Side-chain recognition between a minibinder and an AtuA-like protein

The target was an AtuA-like ferredoxin-fold domain-containing protein from Actinomycetota.

Target sequence: MRKPLGTIAGARSGDKGGDANLGVWVRTPEQYEWLERTLTVEKLKELLPEAAEVTRYELKNLRALNFVLHGLLGEGVASSTRFDPQAKALGEWVRSREIDIPEALL

Starting binder sequence: HKLSRRDYEEFLEILKKLLDFAKKNPDIDPGTVAAIESLYDDLKNNPGDYDLDEVQESIMEFVGDIILEQIRNVKKKKNQ

Structure prediction before any mutation:
Amino acid sequence: MRKPLGTIAGARSGDKGGDANLGVWVRTPEQYEWLERTLTVEKLKELLPEAAEVTRYELKNLRALNFVLHGLLGEGVASSTRFDPQAKALGEWVRSREIDIPEALL
Amino acid sequence: HKLSRRDYEEFLEILKKLLDFAKKNPDIDPGTVAAIESLYDDLKNNPGDYDLDEVQESIMEFVGDIILEQIRNVKKKKNQ
């Protein structure tokens, strides 16, 4: 079913030194299995086109993924084109994006 | 969402491992180490004060901060 990712997932974002992180987590192991297979780096770039260089960390024991968005906040160029220069709204933006979620996980 | 006994035990163990790592790594901001230790102690002593979403969010904040700090420190060493 087409639903906002935030229907089943929490998310939080932050920044350090021009890089941003985006944590995404779910409540159940079944949801995590789906999340891990579905929210690839390529899928994240579809949902957040500003993300150019991304590293993904899988935190299975937390039922979570952590993405590092390298250089997203840049040395000035990225901040001049962004509404959110400290990446504080990235988590909420990603949670608002619609994605096909299996009905069994809702 | 209530923190199940299984999740409580698992997340407490994760916090302990995270705290042990942070204490051994001089590059980790001491404020972050103190915040991890504070949550670990609070959760250990007050298991009914937290729910699943709250604990997951807090641990993910710590993990994100540590990962970004480690990346910054690697870049800093390469620029020397």
């Amino acid at each position: 079913m087409r639903k906002p990712l935030g229907t089943i997932a929490g998310a939080r974002s932050g920044d350090k030194g021009g890089d941003a992180n985006l944590g995404v987590w779910v409540r159940t192991p079944e949801q995590y299995e789906w999340l891990e297979r579905t929210l690839t780096v390529e899928k994240l770039k579809e949902l957040l086109p500003e993300a150019a260089e991304v590293t993904r960390y899988e935190l299975k024991n937390l039922r979570a993924l952590n993405f590092v968005l390298h250089g997203l906040l840049g040395e000035g160029v990225a901040s001049s084109t962004r509404f959110d220069p400290q990446a504080k709204a990235l988590g909420e933006w990603v949670r608002s994006r619609e994605i096909d979620i299996p009905e069994a996980l809702l | 969402h209530k923190l199940s006994r299984r999740d409580y035990e698992e997340f407490l163990e994760i916090l302990k491992k995270l705290l042990d790592f942070a204490k051994k790594n001089p590059d980790i901001d001491p404020g972050t180490v103190a915040a991890i230790e504070s949550l670990y102690d609070d959760l250990k002593n007050n298991p009914g004060d937290y729910d699943l979403d709250e604990v997951q969010e807090s641990i993910m904040e710590f993990v994100g901060d540590i990962i970004l700090e480690q990346i910054r420190n690697v870049k800093k060493k390469k620029n020397q």

All structures and binding outcomes described here were computed from models of the complex, not measured.

The first variant, Q56M/E57S, altered the binder's third helix. Gln56 had rested against target Trp25 and hydrogen-bonded to the backbone of target Val26 and Leu62, while Glu57 had touched Trp25 and formed a salt bridge with target Arg12. The predicted outcome was a loss of binding, and the starting design remained the baseline. Ser57 hydrogen-bonded to Arg12, and Met56 touched Trp25 and Leu62 but made no backbone hydrogen bonds. Either mutation could have been responsible.

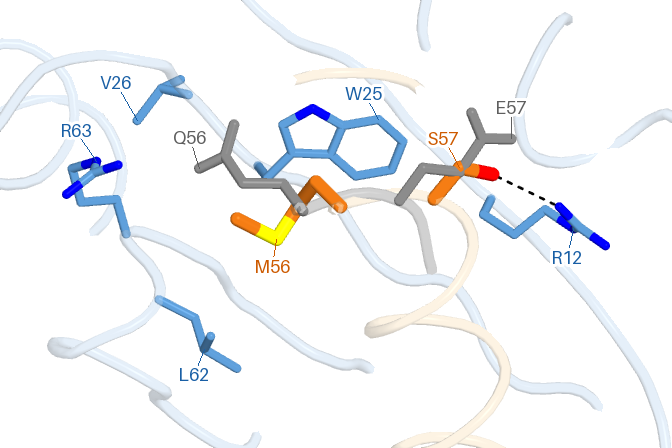
Q56M/E57S beside target Arg12, Trp25, Val26 and Leu62, with old side chains gray, new ones orange and target residues blue. In every panel, a dashed line is a polar contact in that particular model; the text follows the consensus of the predictions, so the two can differ.

I59K/E69Q replaced Ile59, which lay against target Leu62, and Glu69, which paired with target Lys16. Once both were introduced, the predicted interaction weakened greatly, and the pair was dropped. No reliable binding arrangement emerged. Placing a charge at a hydrophobic contact and removing a salt bridge were both plausible causes.

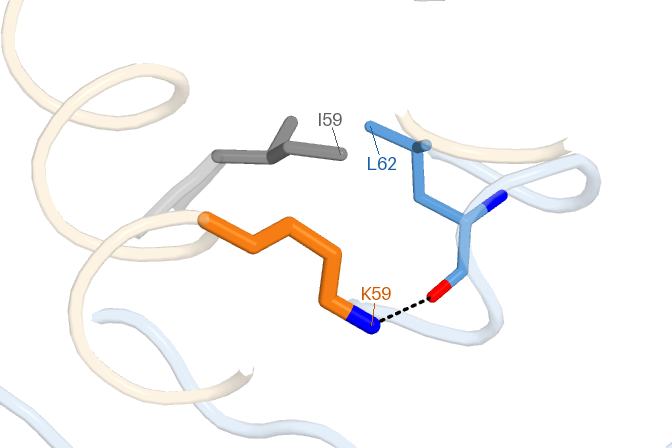
I59K beside target Leu62.

D7W/I59F changed the same isoleucine along with Asp7, a first-helix residue salt-bridged to target Arg63. When this variant was modeled, the complex was severely destabilized, and the baseline stood. The binder could not be placed with confidence, so the lost charge could not be distinguished from possible crowding by either ring.

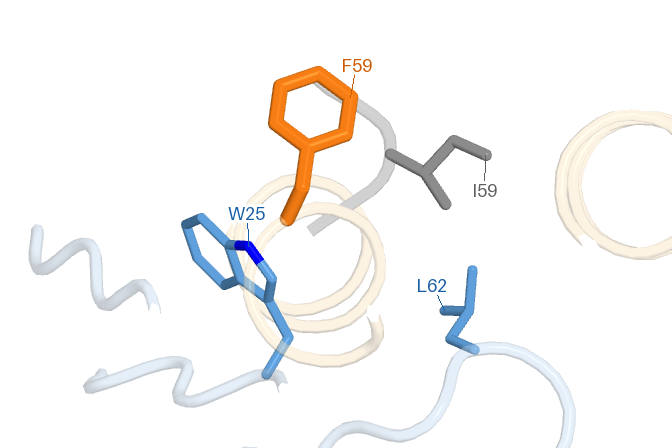
I59F near target Trp25 and Leu62, with the variant laid onto the earlier design's pose.

In F11V/R72Q, the original Phe11 had contacted target Leu62 from the first helix, and Arg72 had contacted target Lys16 from the third. The variant was predicted to bind less strongly and was set aside. Gln72 hydrogen-bonded to target Asp19 and the Lys16 backbone, but Val11 made no lasting contact, and binder Asp7 lost its salt bridge. Valine may have been too short to reach Leu62, although that mutation was not isolated.

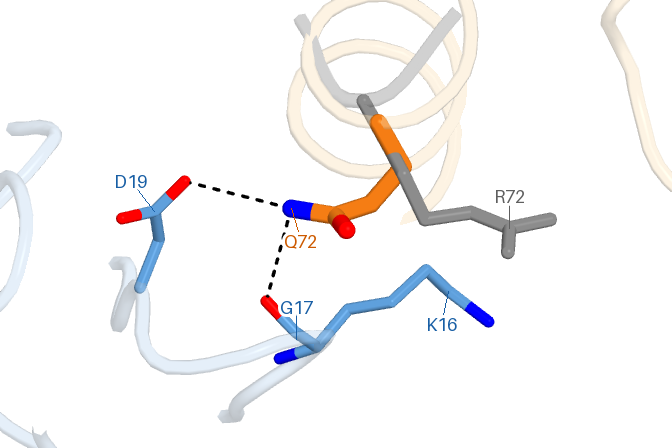
R72Q beside target Lys16, Gly17 and Asp19.

D53Y/E69N changed two acids in the third helix, Asp53 and Glu69, which formed salt bridges with target Arg27 and Lys16, respectively. The mutations rendered the binder far less potent in the prediction and were not kept. Tyr53 lay against target Trp25 and Arg27, and Asn69 still touched Lys16, but both salt bridges were gone. Neutral contact apparently could not replace charge pairing at one or both sites.

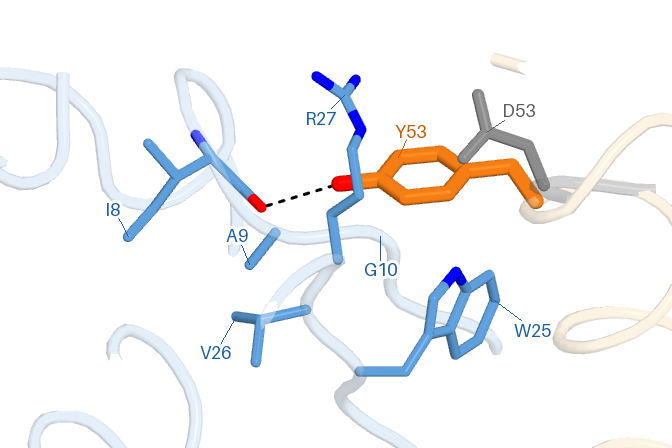
D53Y near target Trp25, Val26 and Arg27.

Q56M was then tested alone, replacing the amide that bonded to the backbone of target Val26 and Leu62. Predicted binding declined, and Gln56 was retained. Met56 touched target Trp25 and Leu62, and binder Asp53 gained a hydrogen bond to Trp25, but binder Phe11, Ile14 and Leu52 lost contacts. Methionine cannot reproduce an amide's hydrogen bonds, which probably helped hold the binder in register.

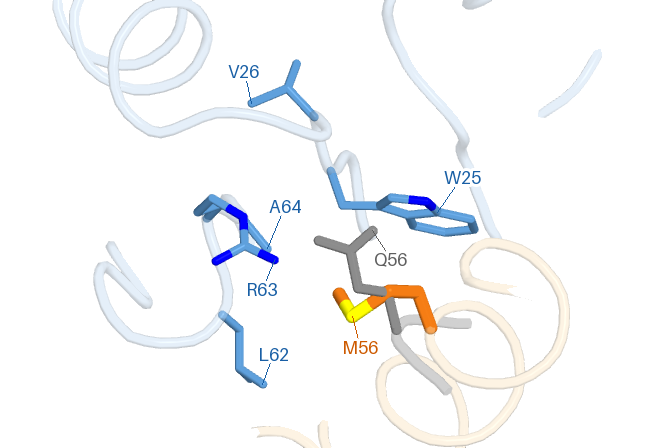
Q56M near target Trp25, Val26 and Leu62.

D7Q/E57W replaced the binder's salt-bridge partners for target Arg63 and Arg12. The computed outcome was weaker engagement, and neither mutation was adopted. Gln7 made no persistent contact. Trp57 spread over target Arg12, Ser13, Asn21, Gly23 and Trp25, while binder Gln56 lost its bond to target Val26. The ring may have displaced its neighbor, though the missing charges could also have mattered.

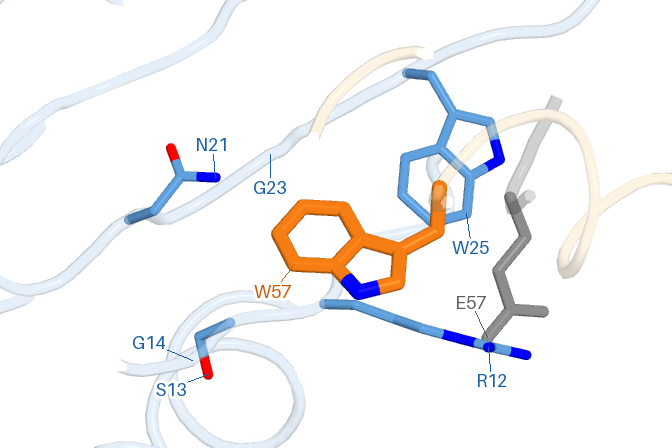
E57W among target Arg12, Ser13, Asn21, Gly23 and Trp25.

E57S alone shortened the glutamate that touched target Trp25 and paired with target Arg12. Once it was introduced, the predicted interaction strengthened, and this variant became the baseline. Ser57 kept the Trp25 contact and hydrogen-bonded to Arg12. A small polar group may have fitted better here, especially as binder Glu61 already offered Arg12 a negative charge. The result also pointed to Q56M as the liability in the first variant.

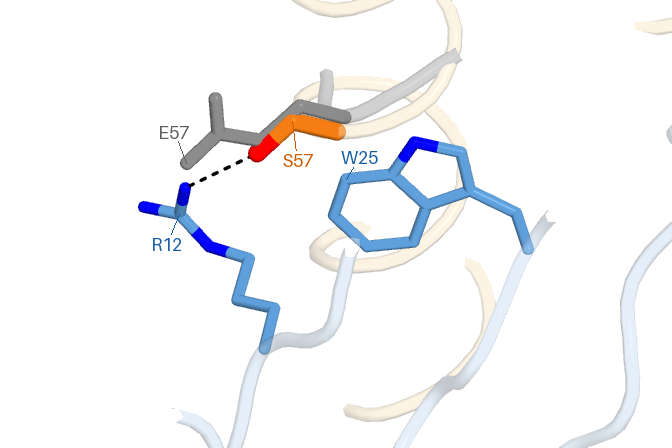
E57S beside target Arg12 and Trp25.

Q56M/I71V combined replacement of the backbone-binding glutamine with shortening of Ile71, which met target Val68 late in the third helix. When it was modeled, the complex was destabilized, and the baseline was unchanged. Met56 again lacked the hydrogen bonds, and Val71 only grazed target Tyr57, Val68 and His70. Since Q56M was unfavorable by itself, the effect of I71V remained uncertain.

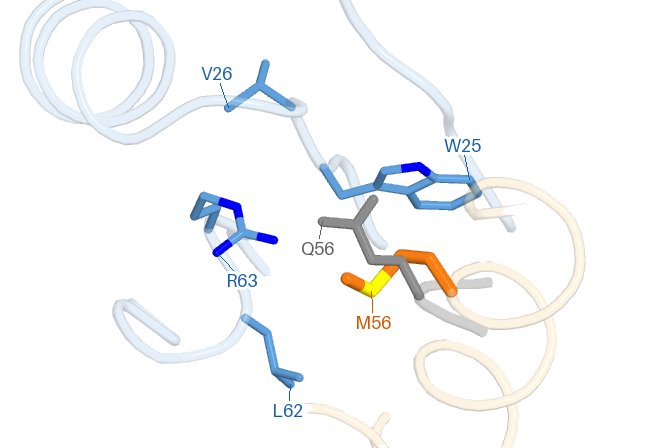
Q56M near target Trp25, Val26, Leu62 and Arg63.

E61G removed the third-helix side chain that formed a salt bridge with target Arg12. The variant was predicted to bind about as strongly as the baseline and was not carried forward. Gly61 scarcely reached Arg12, but the backbone of binder Ser57 gained a hydrogen bond to that arginine, perhaps compensating.

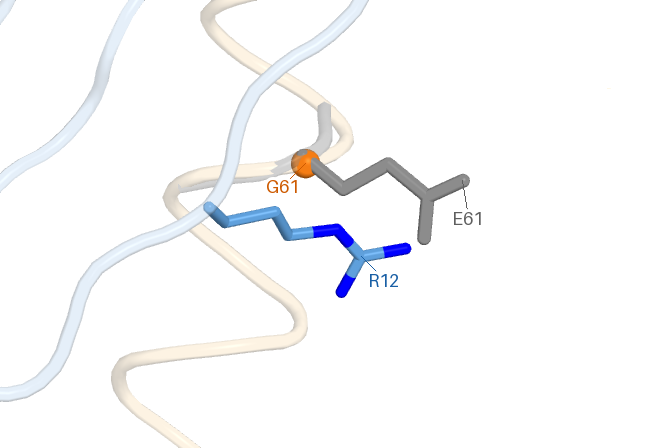
E61G beside target Arg12.

D65S changed a third-helix aspartate that only brushed target Lys16. It left the binder about equally potent in the prediction, and Asp65 stayed. Ser65 had no consistent target partner, suggesting that this position contributed little.

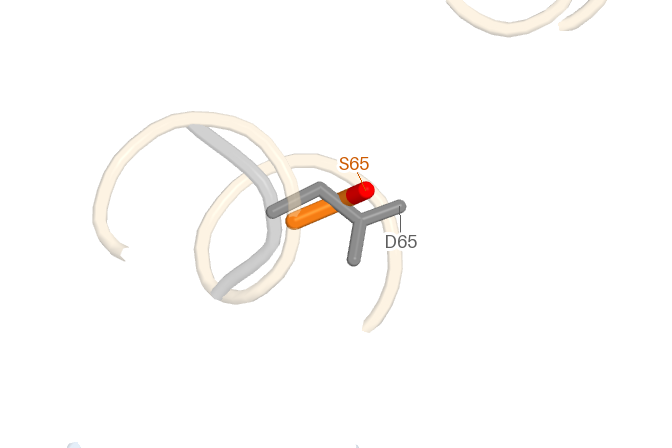
D65S, with no target residue close enough to be drawn.

M60F altered the middle of the third helix, where Met60 nestled against target Trp25, Leu59, Ala64 and Asn66. With this mutation, predicted binding declined steeply, and methionine was kept. Modeling gave no dependable placement of the binder. The site probably accommodated a flexible, unbranched chain much more readily than a rigid ring.

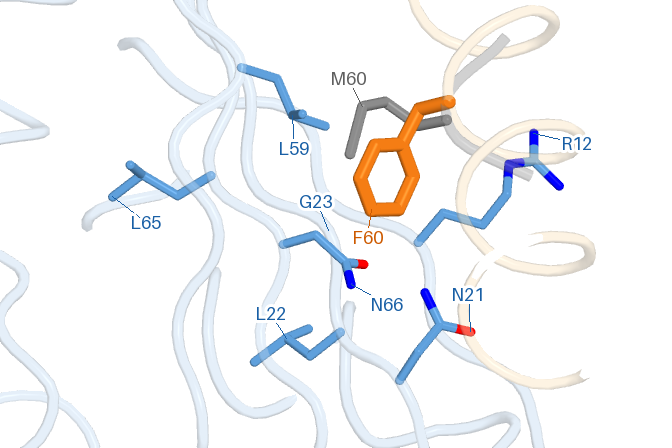
M60F among target Arg12, Asn21, Gly23, Leu59 and Asn66.

L52Y/Q56M replaced Leu52, which leaned on target Arg27, together with the glutamine bonded to the target backbone. The predicted outcome was a loss of binding, and the pair was discarded. Tyr52 kept the Arg27 contact and added a hydrogen bond to target Arg63, but the bonds from position 56 vanished and binder Met60 lost touch with target Asn66. Any benefit of tyrosine was insufficient to offset the methionine.

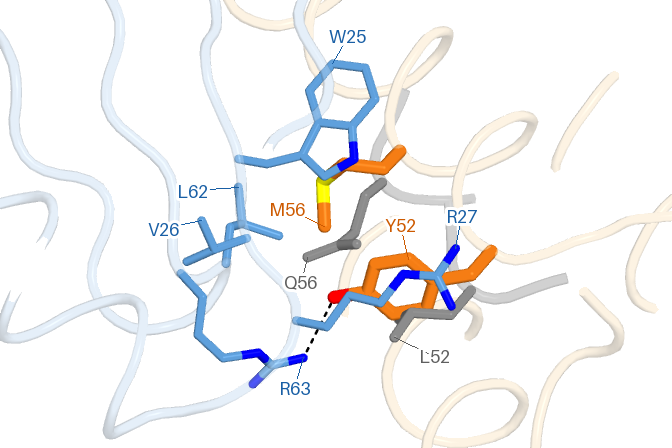
L52Y/Q56M near target Trp25, Val26, Arg27, Leu62 and Arg63.

F11K/Q56M changed Phe11 and Gln56, which had approached target Leu62 from different helices. Once both were introduced, the modeled interaction weakened, and the baseline stood. Lys11 brought a positive charge near target Arg63, whose salt bridge shifted from binder Asp7 to Glu10. Repulsion may have added to the cost of losing the glutamine's hydrogen bonds.

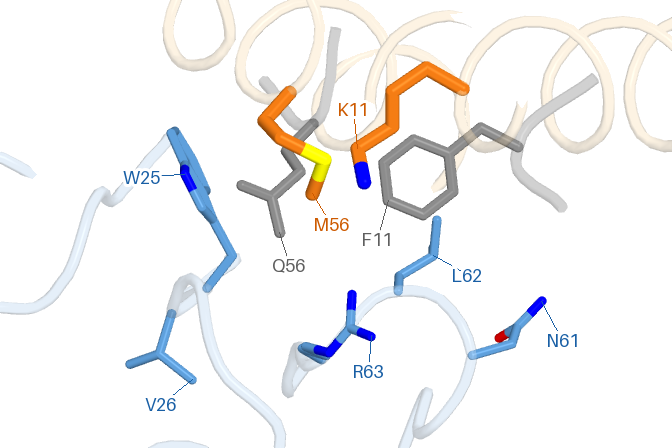
F11K/Q56M near target Trp25, Val26, Asn61, Leu62 and Arg63.

D29E/V74A changed Asp29, in a binder loop, and Val74, late in the third helix. Neither had maintained contact with the target. When the pair was modeled, the complex was stabilized, and both mutations entered the baseline. Glu29 formed a salt bridge with target Lys16, while Ala74 made no regular contact. The longer reach of glutamate was a likely explanation, but the mutations were not tested separately.

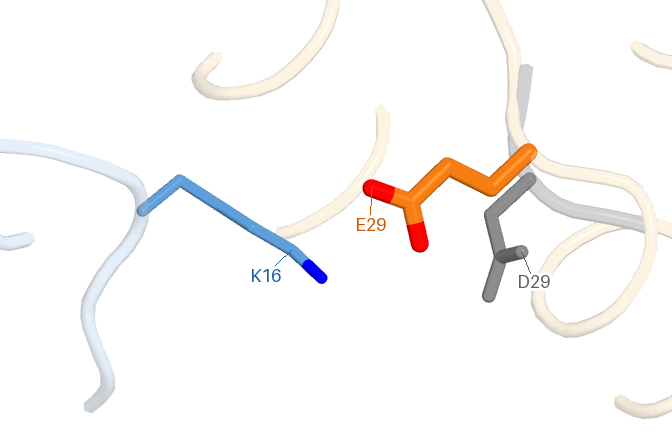
D29E beside target Lys16.

R72E reversed the charge of a binder residue that now only skimmed target Lys16. The variant was expected to bind about as strongly as the baseline and was not adopted. Glu72 settled against Lys16, but binder Glu69 lost its salt bridge to that lysine. With Glu29 also nearby, another acid may simply have competed for the same partner.

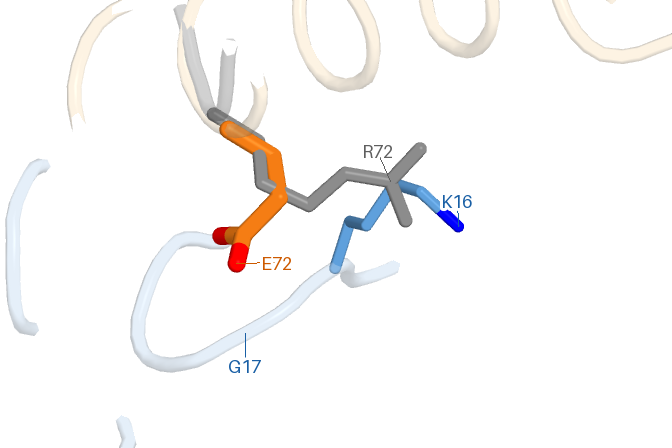
R72E beside target Lys16 and Gly17.

Q56M was introduced alone into the updated baseline, where Gln56 still bonded to the backbone of target Val26 and Leu62. It rendered the binder far less potent in the prediction and was rejected. Met56 touched target Trp25 and Leu62 without hydrogen bonding, and binder Ile14, Leu52 and Met60 each lost a contact. The glutamine again appeared to support the surrounding interface, although the contacts did not explain the larger penalty.

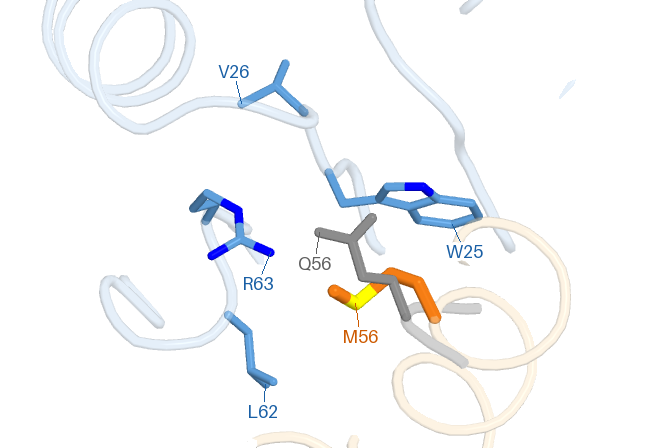
Q56M beside target Trp25, Val26, Leu62 and Arg63.

The best design carried D29E, E57S and V74A. It had a confidently modeled interface and was predicted to bind far better than the starting design.

Final binder sequence: HKLSRRDYEEFLEILKKLLDFAKKNPDIEPGTVAAIESLYDDLKNNPGDYDLDEVQSSIMEFVGDIILEQIRNAKKKKNQ

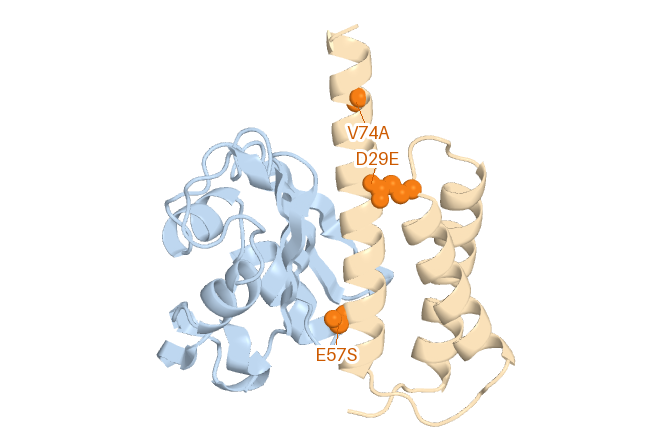
The final complex, with the target pale blue, the binder pale orange and side chains that differ from the start shown as orange spheres.

Against this target, the predictions favored a third helix carrying glutamine at binder position 56 to bond with the backbone of target Val26 and Leu62, a small polar serine at 57 beside target Arg12 and Trp25, and flexible methionine at 60. Hydrophobic residues surrounded this center: binder Phe11, Ile14 and Ile59 met target Leu62, while binder Ile67 and Ile71 met target Tyr57 and Val68. Binder Leu68 covered the target surface around Lys16 and Asn21, although it, Ile14 and Ile67 were never varied.

The favored design also placed binder acids opposite the target's basic residues, with Asp7 at Arg63, Asp53 at Arg27, and Glu29 and Glu69 at Lys16. That evidence came from paired mutations, whereas single changes at binder positions 61, 65 and 72 made little predicted difference. The predictions argued most clearly against methionine at 56 and phenylalanine at 60 and, less directly, against lysine or phenylalanine at 59, valine or lysine at 11, and tryptophan at 57.